User: Here are a portal protein and a nanobody designed against it. How does the nanobody sit?

Target: MISSLYKFLNNNPLLVQLIGQNRVFPIFTTDTSKPSLVYNAKSLKAEVSTYEILFSINIIWTNFDTILQIEKILNQLLHFADSSIFCNLDNYIFNSLNAGGTSCIYNPQDKRYEYTINYKITYKEN

Starting design: QVQLVESGGGLVQAEGSLRLSCLVSGDTFSDAIAGWYRQAPGKQREFVARILGGGITAYADSVRGRFTISKDNSKKTLYLQMGSLQPEDTAVYYCRLQNLNGYWGQGTQVTVSS

Co-folded model of the target and the binder:
């Protein structure tokens, strides 16, 4: 599931137009020349065939207005407020929603914001 | 300027099929999130289906296995194939196109008789 989400985000036309290709990274990145999306995934619940993860995306960039545009696109892609909506990706069926707890810090040494958005993803293999 | 024109609605018997089309004018069709919504009389507009790009499709559970969303970028057309139609599917169906802006069509009426 996580590798499928990674590929989806790296190849999404709306994100690519705003941040460029291959700008989604696991855990950390050293490339700060363009906006970066760094993700972390945490297992919340695993049942026989159904899994729940916290998928956290950290947006790292110098321009806060650009960060808000990235957030708007991410919410269009990953926020389904109605739990009766189901999504298909590769061999998975999933639902995703913004779980709250959005945070922002500013690093004055690097002059970059770090803006974190949390998505709760429930999925099963089809 | 972006314009969305739905067609293919009409009257159909229960268990019947229809295919809705949404023709998009403008240059943003290929990259945008595209989808269908519906509104029954006296009810709020509800989500039906969406193509997000990058290999994700999304559906309301109420249409699962009966409806299929697709698009043809060369024709700038979004489709909704509706099968096993029931009277509860009676509504005005709207197409929607989203990038940083949102656009709505005028809607097409679908009526399913019992």
């Amino acid at each position: 599931m996580i590798s499928s989400l990674y590929k989806f985000l790296n190849n999404n036309p709306l994100l690519v137009q705003l941040i460029g290709q291959n700008r989604v990274f696991p855990i950390f990145t050293t490339d700060t020349s363009k906006p970066s999306l760094v993700y972390n995934a945490k297992s919340l619940k695993a049942e026989v065939s159904t899994y729940e993860i916290l998928f956290s995306i950290n947006i790292i960039w110098t321009n806060f207005d650009t960060i808000l545009q990235i957030e708007k696109i991410l919410n269009q892609l990953l926020h389904f407020a109605d739990s009766s909506i189901f999504c298909n990706l590769d061999n998975y069926i999933f639902n995703s929603l913004n779980a709250g707890g959005t945070s922002c810090i500013y690093n004055p040494q690097d002059k970059r914001y770090e803006y974190t958005i949390n998505y709760k993803i429930t999925y099963k293999e089809n | 300027q972006v314009q969305l024109v739905e067609s293919g609605g009409g009257l159909v018997q229960a268990e019947g099929s229809l295919r809705l089309s949404c023709l998009v004018s403008g240059d943003t069709f290929s990259d945008a999130i595209a989808g269908w919504y519906r509104q029954a009389p006296g009810k709020q507009r509800e989500f039906v289906a969406r193509i997000l790009g990058g290999g994700i499709t999304a559906y309301a559970d109420s249409v699962r296995g009966r409806f299929t969303i697709s698009k043809d970028n060369s024709k700038k057309t979004l489709y909704l194939q509706m099968g096993s139609l029931q009277p509860e599917d009676t509504a005005v169906y709207y197409c929607r196109l989203q990038n940083l802006n949102g656009y709505w069509g005028q809607g097409t009426q679908v009526t399913v008789s019992s």

Reply: Numbering runs sequentially along each chain, with no antibody scheme. In CDR2, binder L52 and I56 meet a hydrophobic patch of target F8, L77, F80, L89 and F94, while binder T57 and Y59 pair backbones with target strand residues N88 and F86. Binder D31 and I33 in CDR1, and N99 and L100 in CDR3, lie against the target's helices. All structures and effects on binding here are computed, not measured.

User: Does I56V strengthen how the binder holds onto the target?

Reply: Yes, it is predicted to strengthen binding, and this mutant becomes the working design. Valine touches target F8, L89 and F94 just as isoleucine does. Having one carbon fewer may ease the fit, though the contacts show no clear cause.

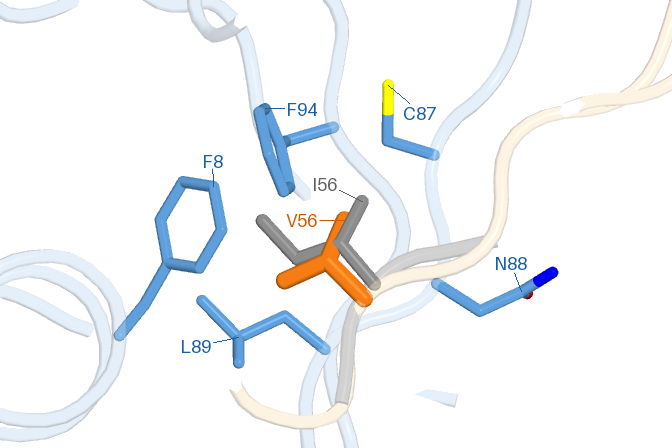
I56V beside target F8, C87, N88, L89 and F94, with the old side chain gray, the new one orange and target residues blue. Each close-up shows one of several predicted models, with close polar atoms joined by dashes; the discussion ignores those that don't recur across predictions.

User: Give me a call on L52G: keep, cut, or indifferent?

Reply: Cut; predicted binding worsens sharply. Leucine rests against target F8, L77 and F80, and the mutant has no reliable placement. Glycine probably leaves that patch unfilled and loosens CDR2.

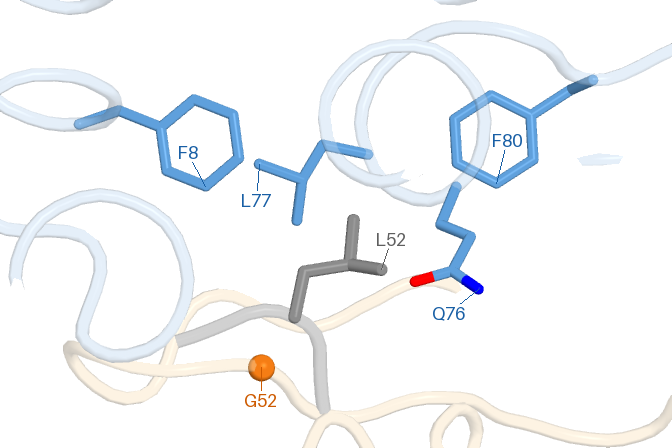
L52G laid onto the earlier pose, with target F8, Q76, L77 and F80.

User: Characterise the binding outcome of G54E.

Reply: Predicted binding is about unchanged, so glycine stays. It grazes target F8, P13 and L89 from CDR2, whereas glutamate finds no lasting partner. Binder V56 also loses target L89 and F94, at no evident cost.

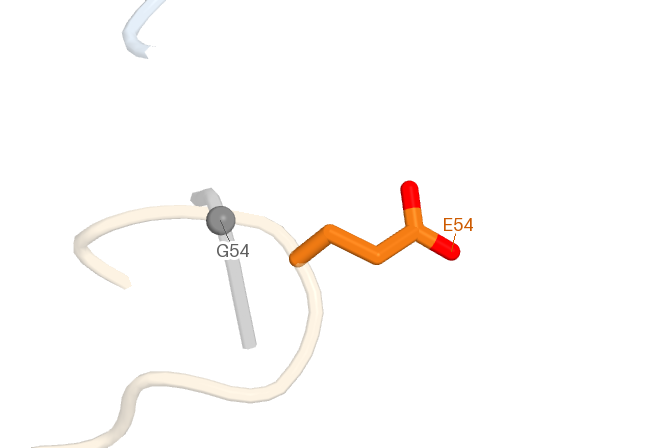
G54E, with the old binder laid onto the new pose.

User: What consequence does G53S/L100M have for binding?

Reply: Modelled binding becomes much weaker, with no dependable pose. Beforehand, binder G53 skims target F8, N12 and P13, and binder L100 contacts target Q69 and I73. Serine may crowd CDR2, or methionine may suit the helix poorly; the pair cannot separate these.

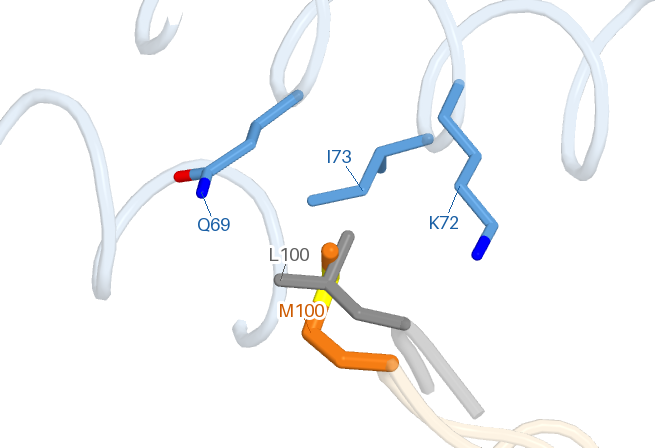
L100M beside target Q69, K72 and I73.

User: Is L52M an upgrade over the working design?

Reply: Yes, it's a predicted upgrade, and it carries forward. Methionine keeps leucine's contacts with target F8, L77 and F80 and the backbone hydrogen bond to target N12. Its flexible, unbranched chain may follow the aromatic surface better. Binder L100 also gains target L18.

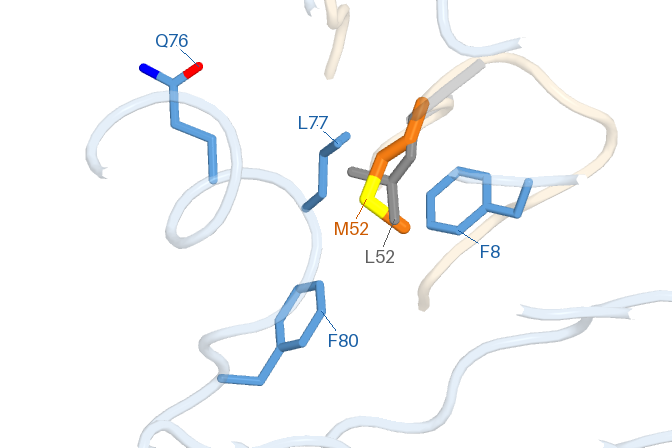
L52M beside target F8, Q76, L77 and F80.

User: After N101G, how well does this binder bind?

Reply: Less well than before, the prediction suggests. Neither residue at this CDR3 position holds the target, yet binder D31 loses target P13 and Q17, and binder I33 loses target L77. A floppier CDR3 might unsettle neighbouring CDR1.

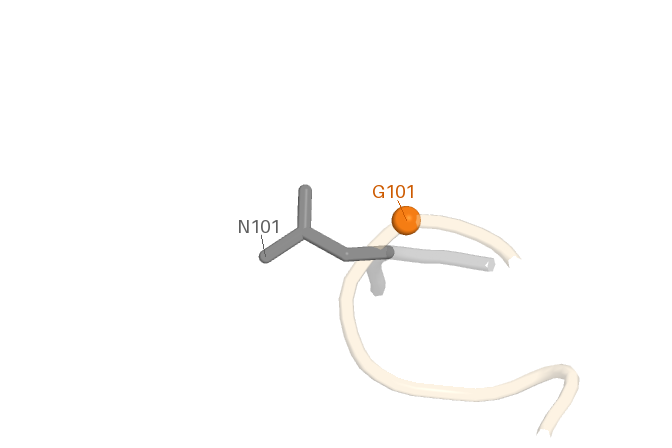
N101G, with the old binder laid onto the new pose.

User: Does A34V/G53A strengthen the binder's hold?

Reply: No, predicted binding stays roughly level, and neither change is kept. Binder position 34, in CDR1, has no stable target contact either way. Binder A53 now leans on target P13 and binder R50 gains target L77 and F80, but hydrogen bonds to target N12 and Q17 disappear, so gains and losses may cancel.

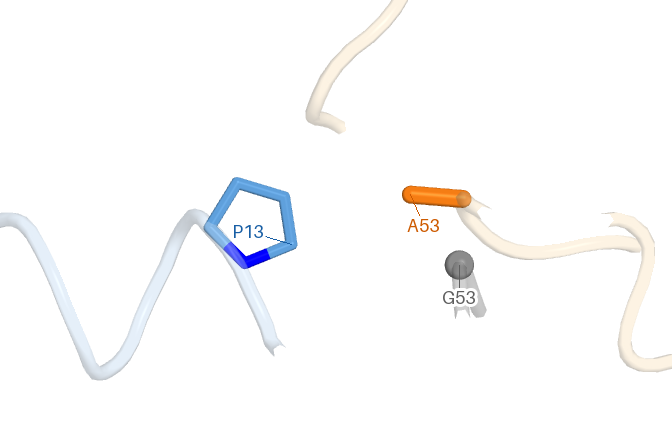
G53A beside target P13.

User: Keep, cut, or indifferent on G53A/V56I?

Reply: Cut; predicted binding worsens. Alanine reaches target P13 and isoleucine regains target F94, but binder M52 loses target F80 and its hydrogen bond to target N12. Undoing the earlier valine change plausibly contributes, though this mutant cannot apportion the blame.

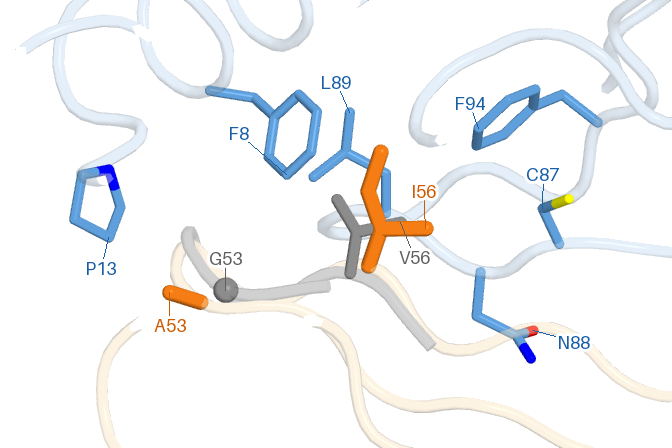
G53A/V56I with target F8, P13, C87, N88, L89 and F94.

User: Characterise the binding outcome of R50V.

Reply: Binding is predicted to be severely impaired, with no trustworthy placement. This CDR2 arginine donates a hydrogen bond to the backbone of target Q76. Valine's side chain has neither the reach nor a donor, which probably matters here.

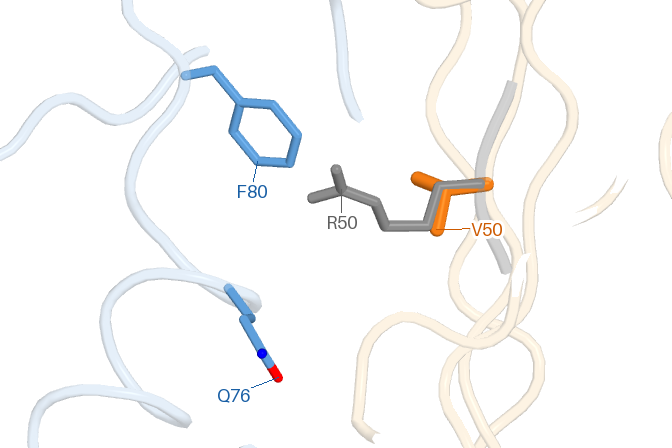
R50V laid onto the earlier pose, with target Q76 and F80.

User: What consequence does A32S have for binding?

Reply: Essentially none is predicted, so the working design stands. Both small residues only brush target L14 from CDR1. Extra contacts of binder D31 with target Q17 and binder V56 with target F94 bring no clear benefit.

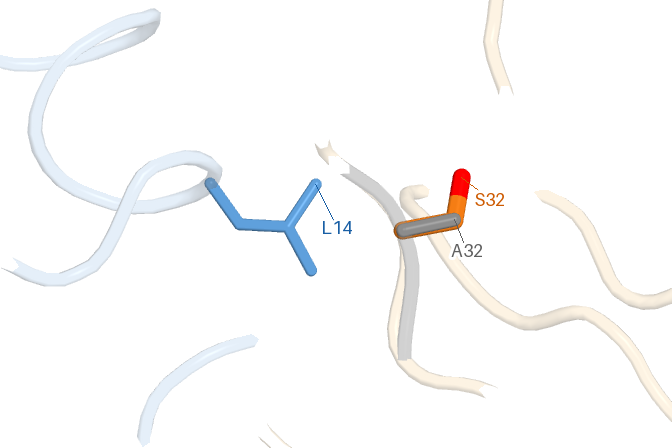
A32S beside target L14.

User: Is R50V/N99Y an upgrade over the working design?

Reply: No, it's a large predicted downgrade. Binder R50 and N99 both hydrogen-bond to target Q76, and the mutant finds no convincing pose. R50V alone does the same, so tyrosine's effect is unclear, except that it offers no rescue.

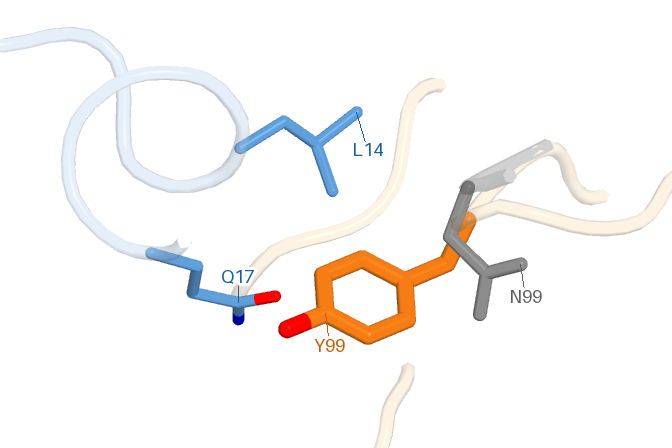
N99Y laid onto the earlier pose, with target L14 and Q17.

User: After I33V, how well does this binder bind?

Reply: It is expected to bind less well. Isoleucine spans target L14, Q76 and L77, bridging two helices, while valine hardly reaches the two leucines. The hydrogen bond to target Q17 goes too. The extra carbon seems useful here.

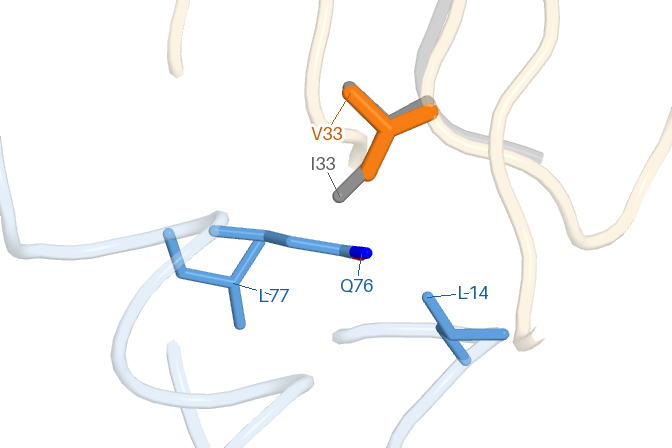
I33V beside target L14, Q76 and L77.

User: Does D31M/I33M strengthen the binder's hold?

Reply: No, modelled binding gets weaker. Binder M31 still touches target P13 but lacks aspartate's hydrogen bond to target Q17. Binder M33 keeps isoleucine's partners, while binder R50 loses its bond to target Q76. The missing polar links may explain it, but neither change is isolated.

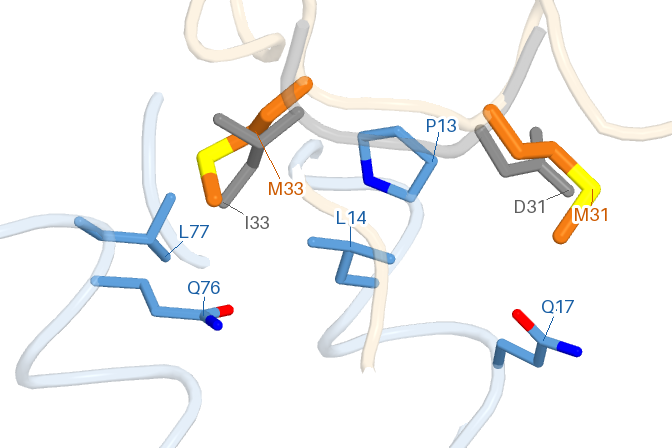
D31M/I33M with target P13, L14, Q17, Q76 and L77.

User: Give me a call on G102D: keep, cut, or indifferent?

Reply: Indifferent; predicted binding is flat, so glycine stays. Neither residue at this CDR3 position engages the target steadily, which may be why a charge is tolerated.

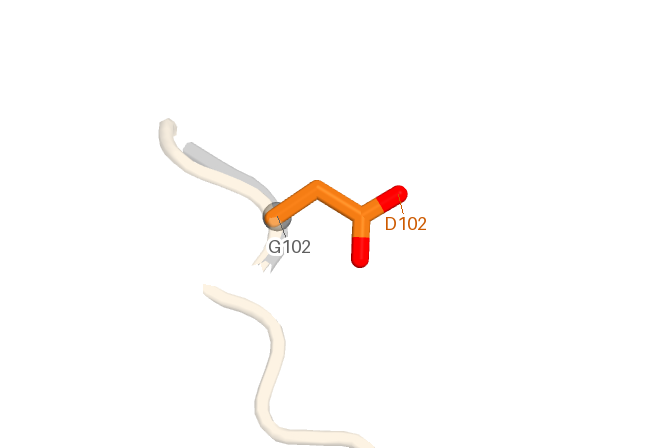
G102D in close-up.

User: Characterise the binding outcome of A32S/A34V.

Reply: Improved binding is predicted, and both changes join the working design. Serine, like alanine, just grazes target L14, and valine has no steady target partner. Elsewhere, binder R50 gains target F80 and binder V56 gains target F94, while binder L100 loses target L18. The pair may subtly reshape the nanobody. A32S alone is neutral, but A34V never appears alone, so valine may or may not need the serine.

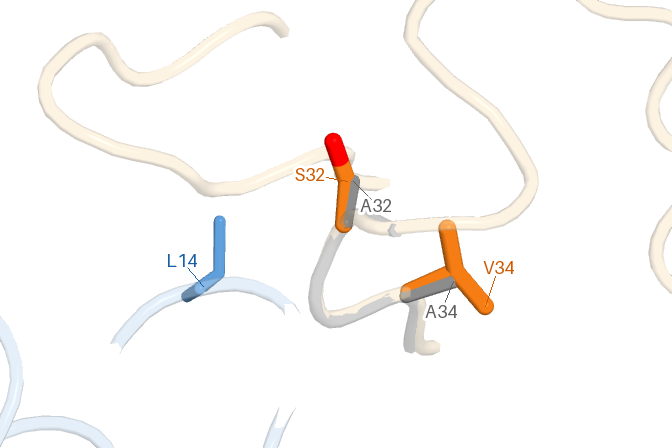
A32S/A34V with target L14.

User: What consequence does L100E have for binding?

Reply: Predicted binding becomes far weaker, so leucine stays. It lies against target Q69 and I73, with a backbone hydrogen bond to target K72, and glutamate keeps none of this. CDR1 also loses contacts with target Q17, Q76 and L77. A carboxylate probably suits the nonpolar surface of target I73 poorly.

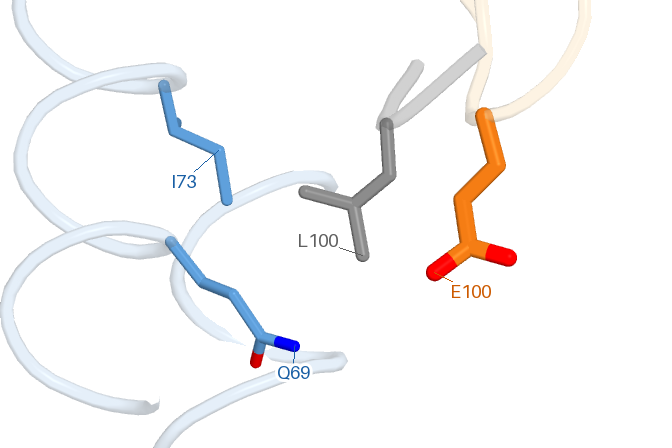
L100E beside target Q69 and I73.

User: Which design comes out best?

Reply: The one carrying A32S/A34V/L52M/I56V. It is predicted to bind far better than the start, with a confidently modelled interface.

Final design: QVQLVESGGGLVQAEGSLRLSCLVSGDTFSDSIVGWYRQAPGKQREFVARIMGGGVTAYADSVRGRFTISKDNSKKTLYLQMGSLQPEDTAVYYCRLQNLNGYWGQGTQVTVSS

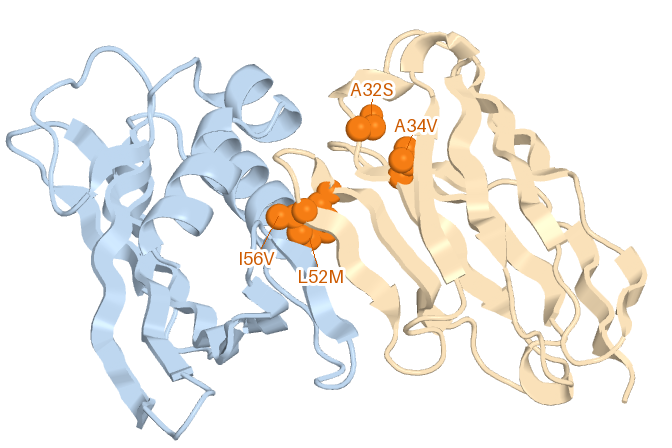
The final complex, with the target pale blue, the binder pale orange and side chains that differ from the start as orange spheres.

User: What does this target want from a binder?

Reply: The predictions favor well-fitted hydrophobic side chains around target F8, L77 and F80: methionine at binder 52, valine at 56 and isoleucine at 33. They also favor binder L100 against target I73, binder R50 reaching the backbone of target Q76, and binder S32 with V34 in support. The best design retains the hydrogen bond from binder D31 to target Q17, and the backbone pairing of binder T57, Y59 and D61 with target N88, F86 and S84, though no mutant tests that pairing directly.

They argue against stripping the side chain from binder 52, shortening 33 or 50 to valine, and putting glutamate at 100 or glycine at 101. No mutant that enlarges binder G53 comes out ahead, although each carries a second change.